The binding site on the bacterial anaerobic benzoate catabolism transcriptional regulator poses a problem of mixed chemistry. Its surface is largely helical, with leucine, alanine and valine side chains lying among acidic and basic ones. A binder has to cover the nonpolar groups while compensating the neighboring charges for the water it displaces.

The target sequence is: MAAKEILSKVGKRVRDLREAKGWSQEELGFQSGLHRNYIGGIERGERNLALLNLEKLAKALGVHARDLLP

The starting binder is a nanobody (VHH) with the sequence: EVQLVESGGGLVKPGGSLRLSCAASGFTLSDNSNFWFRQAPGKEREFVSAIFKDNFLLYADSVKGRFTISRDNAKNSLYLQMNSLRAEDTAVYYCVTQMKVGGRNRNYWGQGTLVTVSS

The two are predicted to dock like this:
Amino acid sequence: MAAKEILSKVGKRVRDLREAKGWSQEELGFQSGLHRNYIGGIERGERNLALLNLEKLAKALGVHARDLLP
Amino acid sequence: EVQLVESGGGLVKPGGSLRLSCAASGFTLSDNSNFWFRQAPGKEREFVSAIFKDNFLLYADSVKGRFTISRDNAKNSLYLQMNSLRAEDTAVYYCVTQMKVGGRNRNYWGQGTLVTVSS
């Protein structure tokens, strides 16, 4: 499985859900404890997302981490 | 004109079921990501479920296993089957479509349908 495709799919799901909530990347950063720039890179599929950070994002977004994965 | 019209809300006892519908017009649901959100009195809007453009399904932890989102492309309609309802599911439920307008994402909201779960 192509690593780029996994990161791109997860990133787009994070972005789409954040935007549906009406949150900025800064607000998701506040809610998840992650830096805004890191969130931007994740949403664009440009960063290798560490498992612990996926958990922080999932918790902030109100979903289970495994449900963000393809 | 983009329109989303929810229906199917009502009063139900705990443990009961309801099926919400959302009829879309002026655009194609399957070309966009579609969401259910809800808002209880005095609380912020809360994510419930999604079907993304790539047909990926996502549920809030609080409803997973009890609610099922679906879409009928021929009817251009979005549904939420709600089973094992609890008092804390009481809220106005909104159908939401996210589409790109002028290069940016924009959310379109229906008027909402009230679900009351009460003995």

Residues are numbered sequentially along each chain, not by an antibody convention. All structures and binding outcomes here are computational predictions, not measurements.

In the starting model, binder F35, F37 and F47 together cover target L17, A20, K21 and V63. In CDR2, binder F52, F56 and L58 lie along target R13, D16, V63, D67 and L68, while Q98, N105 and N107 of CDR3 supply hydrogen bonds around target D16 and E19. Each mutant is made from, and compared with, the current lead, which at first is this starting design.

## Mutant 1: positions 56 and 98

Changing F to D at position 56 and Q to Y at position 98 sends computed binding sharply down. In the lead, binder F56 rests against target R13, D67 and L68, and binder Q98 hydrogen bonds to the backbone of target D16. The mutant has no reliable modelled pose. A carboxylate near target D67 and a bulky ring at position 98 could each be costly, but their effects cannot be separated.

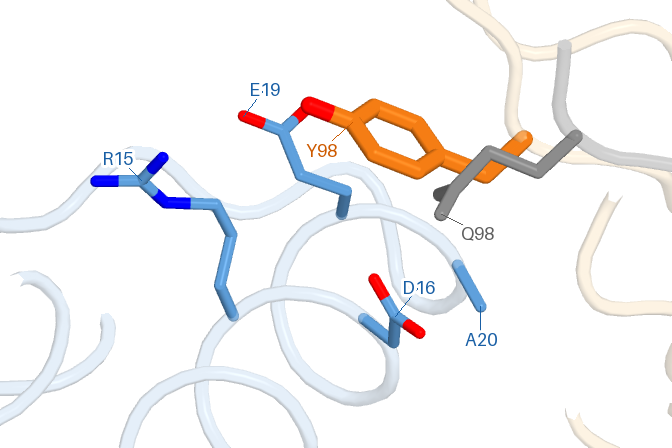
Q to Y at position 98 is shown with the old side chain in gray, the new one in orange and target R15, D16, E19 and A20 in blue. Throughout, dashed lines are the polar contacts of just the one model drawn; the description keeps to bonds found in a majority of the models.

## Mutant 2: positions 56 and 107

The combination of F to Y at position 56 and N to K at position 107 is disfavored by the calculation. It adds a hydroxyl to a packed ring and replaces the binder amide that hydrogen bonds to the backbone of target E19. The binder cannot be placed with confidence, and either change could be responsible.

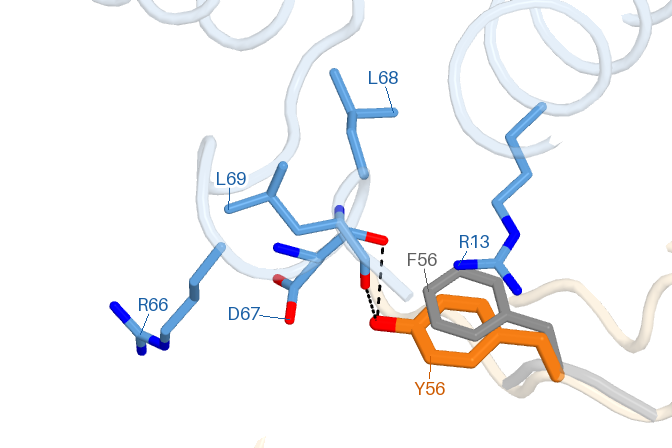
F to Y at position 56 is shown near target R13, R66, D67, L68 and L69.

## Mutant 3: position 98

Q to N at position 98 is predicted to destabilize the complex. Asparagine keeps the amide but is one methylene shorter, so it may fail to reach the backbone of target D16. No dependable pose is available to confirm this.

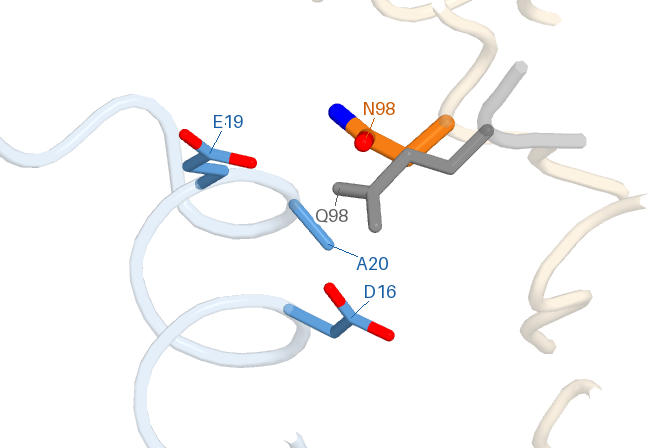
Q to N at position 98 appears beside target D16, E19 and A20.

## Mutant 4: position 105

With N to Y at position 105, computed binding goes down. Binder N105 lies against target E19 and hydrogen bonds to it. The larger ring may disturb that arrangement in this background, although the mutant's pose is too uncertain to tell. The starting design remains the lead.

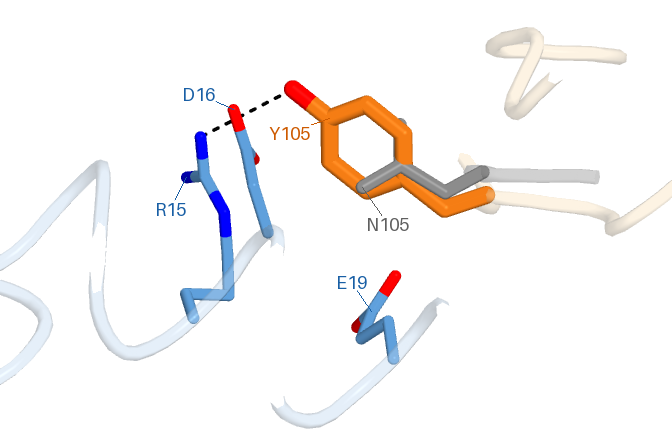
N to Y at position 105 is drawn with target R15, D16 and E19.

## Mutant 5: positions 33 and 59

S to N at position 33, together with Y to V at position 59, is favored by the calculation. Binder S33 only grazes target D16, whereas the longer asparagine hydrogen bonds to it. Position 59 makes marginal contact with target V63 and D67 both before and after, and binder K64 loses its packing against target D67. The new hydrogen bond is a plausible source of the gain, but neither change is tested alone. Both are carried forward.

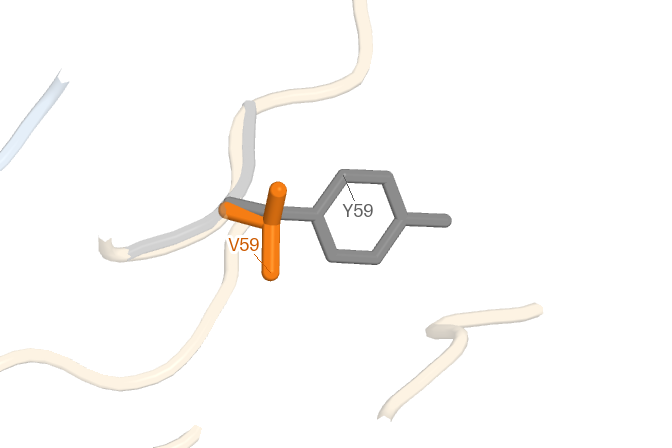
Y to V at position 59 is shown with no target residue close enough to be drawn.

## Mutant 6: position 52

Computed binding goes up markedly on changing F to W at position 52. In the current lead, binder F52 only brushes target R13 and D16. The indole packs against both and hydrogen bonds to D16, which suggests that a broad ring with an NH donor suits this charged stretch of helix. Elsewhere, binder F35 gains contact with target L17, and binder D61 loses its hydrogen bond and packing with target H64. This mutant becomes the lead.

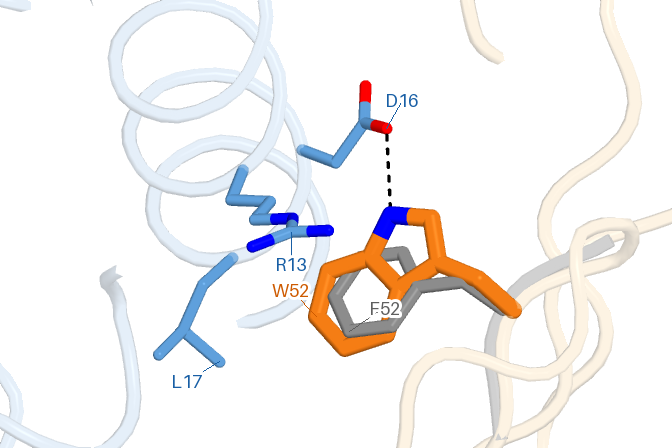
F to W at position 52 is shown against target R13, D16 and L17.

## Mutant 7: position 52

The calculation strongly disfavors W to Y at position 52. Tyrosine still lies against target R13 and D16, but its hydrogen bond goes to the backbone of R13 instead of to D16. An aromatic donor is apparently not enough, and the shape of the ring and the partner it reaches both seem to matter.

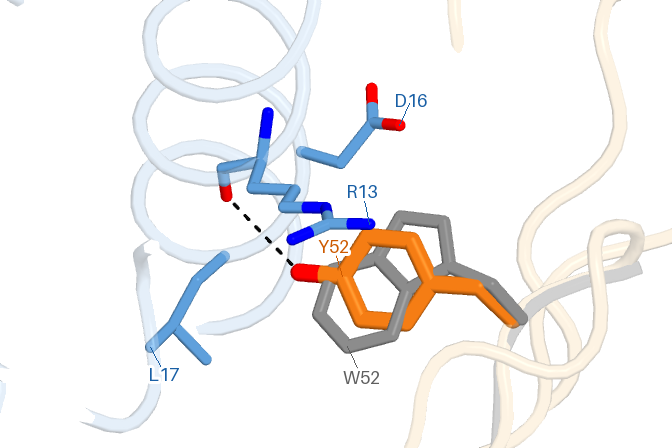
W to Y at position 52 appears with target R13, D16 and L17.

## Mutant 8: position 56

F to T at position 56 is predicted to destabilize the complex substantially. The phenyl ring spans target R13 and D67, whereas threonine scarcely reaches R13. Target L17 also trades its contact with binder F35 for one with binder W52. The likely cost is the loss of a flat surface against which the target's side chains can lie.

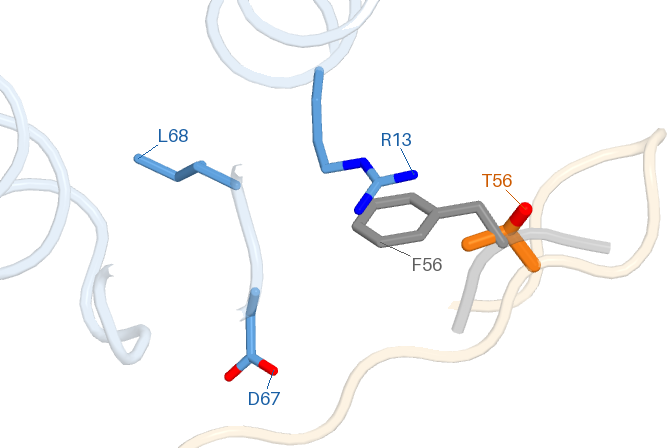
F to T at position 56 is drawn beside target R13, D67 and L68.

## Mutant 9: position 98

After Q to R at position 98, computed binding goes down steeply. Arginine packs against target E19 and forms a salt bridge with it, but gives up glutamine's packing and backbone hydrogen bond at target D16. Binder N105 also loses its hydrogen bonds to target D16 and E19. The new charge pair seems a poor exchange for the polar network it displaces.

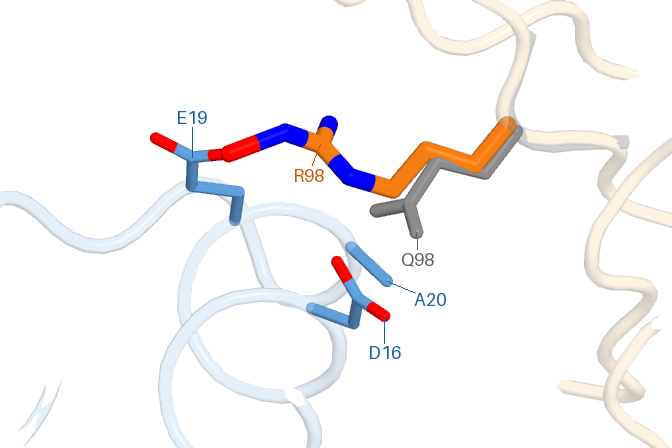
Q to R at position 98 is shown with target D16, E19 and A20.

## Mutant 10: position 98

Q to N at position 98, now made in the lead carrying N33, W52 and V59, is heavily disfavored by the calculation. The shorter side chain leaves target D16 and makes only glancing contact with target E19, while binder N105 loses its hydrogen bond to D16. Together with mutants 3 and 9, this suggests that the position needs an amide with glutamine's reach.

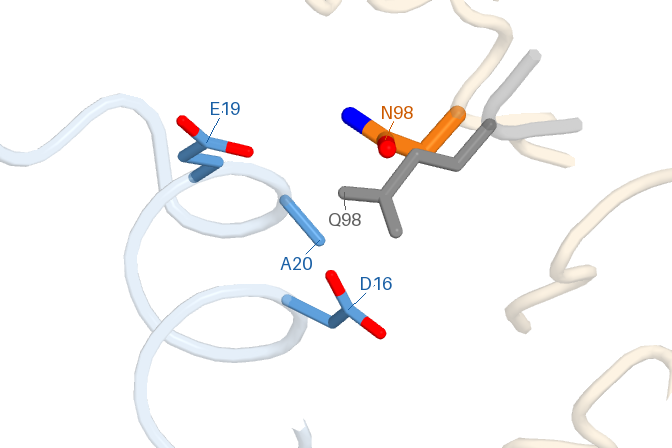
Q to N at position 98 is pictured near target D16, E19 and A20.

## Mutant 11: position 105

In the current lead, N to Y at position 105 is predicted to stabilize the complex. Here the asparagine hydrogen bonds to target D16 and E19 and packs only against E19. Tyrosine gives up the bond to E19, keeps one to D16 and extends its packing across target R15, D16 and E19. That wider coverage probably explains the gain, and the change is kept.

The same change is disfavored in mutant 4. Its effect therefore appears to depend on the intervening changes at binder positions 33, 52 and 59, perhaps through how they seat the binder around target D16.

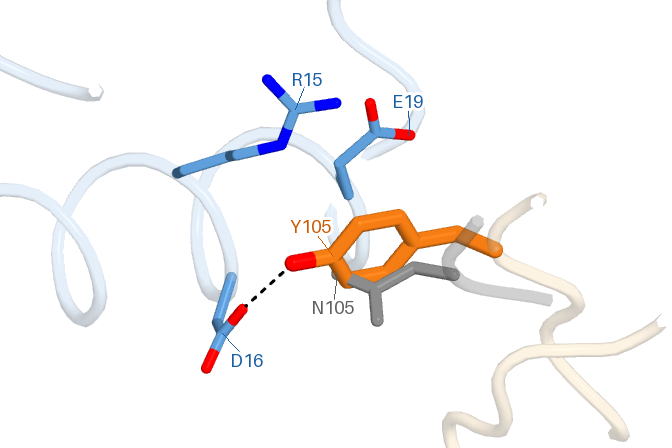
N to Y at position 105 is shown alongside target R15, D16 and E19.

## Mutant 12: position 107

Changing N to I at position 107 brings computed binding down by a large margin. Isoleucine packs against target E19 and A20, but its side chain cannot replace the hydrogen bond to the E19 backbone. Binder Y105 loses its contact with target R15 and its bond to D16, and the bond from binder Q98 moves from the backbone of D16 to its side chain. New packing of binder W52 and L58 against target L17 does not compensate, so N107 may help hold CDR3 in register.

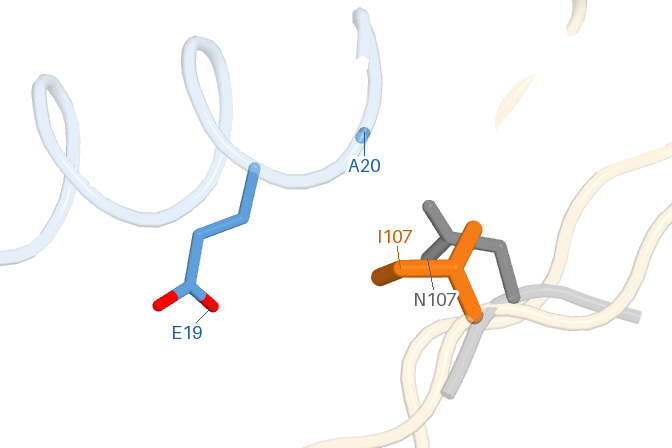
N to I at position 107 appears next to target E19 and A20.

## Mutant 13: position 105

Y to W at position 105 is strongly disfavored by the calculation. Tryptophan only skims target R15 and E19, and loses both the packing and the hydrogen bond at target D16. The indole that suits binder position 52 seems to fit poorly here, so a larger ring need not mean more contact.

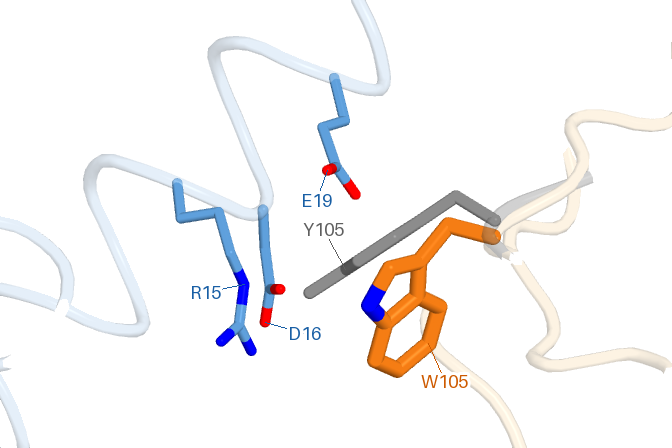
Y to W at position 105 is drawn with target R15, D16 and E19.

## Mutant 14: position 58

L to P at position 58 is predicted to destabilize the complex severely. Binder L58 sits against target V63 and D67, and the mutant yields no trustworthy pose. Proline has less reach, lacks a backbone NH and restricts the main chain, so it may both remove that packing and distort CDR2.

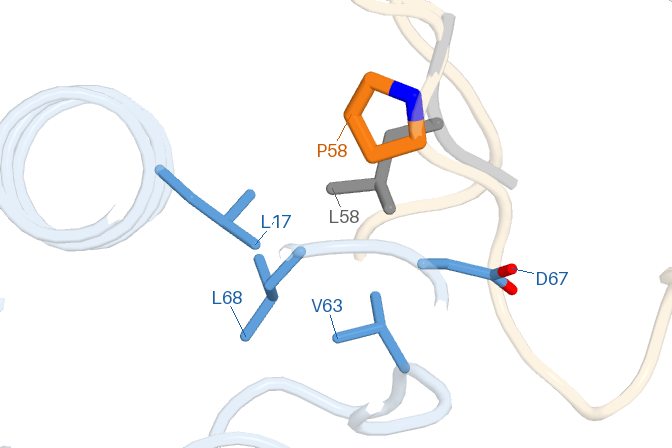
L to P at position 58 is laid onto the earlier design's pose, with target L17, V63, D67 and L68.

## Mutant 15: position 105

With Y to F at position 105, computed binding goes far down. The ring still packs against target R15 and E19, but its hydrogen bond and packing with target D16 disappear. Because the side chains differ only by a hydroxyl, the comparison points to that group's interaction with D16 as central to tyrosine's advantage.

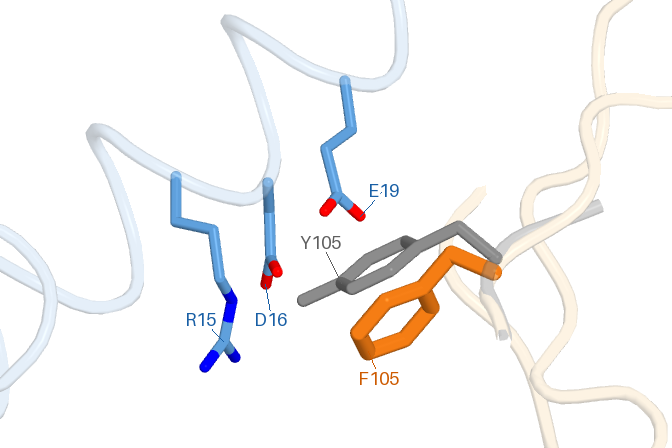
Y to F at position 105 is shown near target R15, D16 and E19.

## Mutant 16: position 35

The calculation strongly disfavors F to M at position 35. Binder F35 covers target A20, and the mutant cannot be positioned reliably. A rigid ring may cap the alanine better than a flexible chain, but this modest contact does not by itself explain so large a loss.

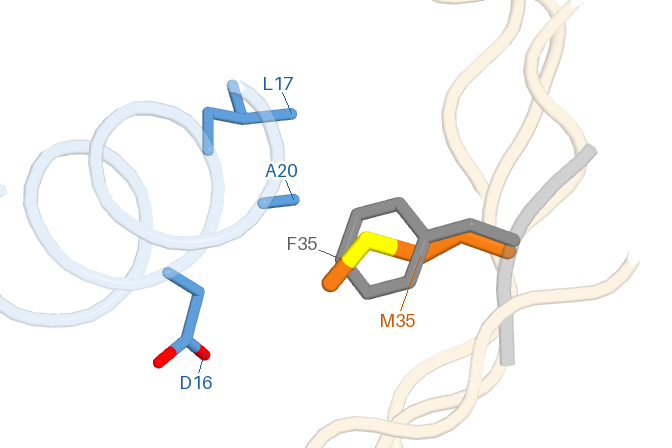
F to M at position 35 appears with target D16, L17 and A20.

## Mutant 17: position 52

W to H at position 52 is predicted to destabilize the complex greatly. Histidine can donate a hydrogen bond, but its smaller ring may be unable to reach target D16 while also covering R13, as the indole does. Without a credible pose, this remains an inference.

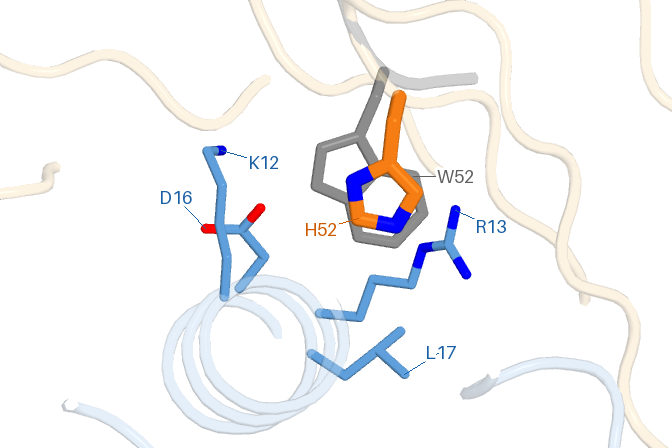
W to H at position 52 is drawn beside target K12, R13, D16 and L17.

## What the target asks of a binder

The best design overall is mutant 11, which carries S to N at position 33, F to W at position 52, Y to V at position 59 and N to Y at position 105. Its computed binding is far above that of the start, and its interface is predicted with confidence.

Its sequence is: EVQLVESGGGLVKPGGSLRLSCAASGFTLSDNNNFWFRQAPGKEREFVSAIWKDNFLLVADSVKGRFTISRDNAKNSLYLQMNSLRAEDTAVYYCVTQMKVGGRYRNYWGQGTLVTVSS

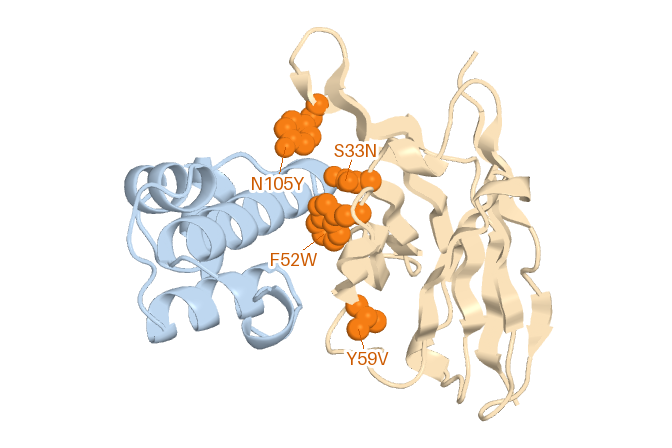
The whole final complex is shown with the target in pale blue, the binder in pale orange and the side chains that differ from the start as orange spheres.

The predictions favor a binder that surrounds target D16 with hydrogen bonding groups while packing along the adjacent helix. Tryptophan at binder position 52 does both, as does tyrosine at 105, although the tyrosine is favored only with the earlier changes in place. Binder N33 also bonds to D16, but its contribution is not separated from that of V59. Glutamine at 98 and asparagine at 107 provide amides that reach the target backbone at D16 and E19, respectively.

Around this polar center, the calculation favors keeping phenylalanine at binder positions 35 and 56 and leucine at 58. The framework also takes part, though these positions are untested: binder F37 and F47 cover target L17, A20, K21 and V63, binder D61 makes a backbone hydrogen bond with target G62, and binder K64 forms a salt bridge with target D67.

The predictions argue against shrinking the packed rings, introducing proline at 58, removing the hydroxyl or enlarging the ring at 105, and trading a hydrogen bond to the target backbone for a salt bridge or extra nonpolar contact.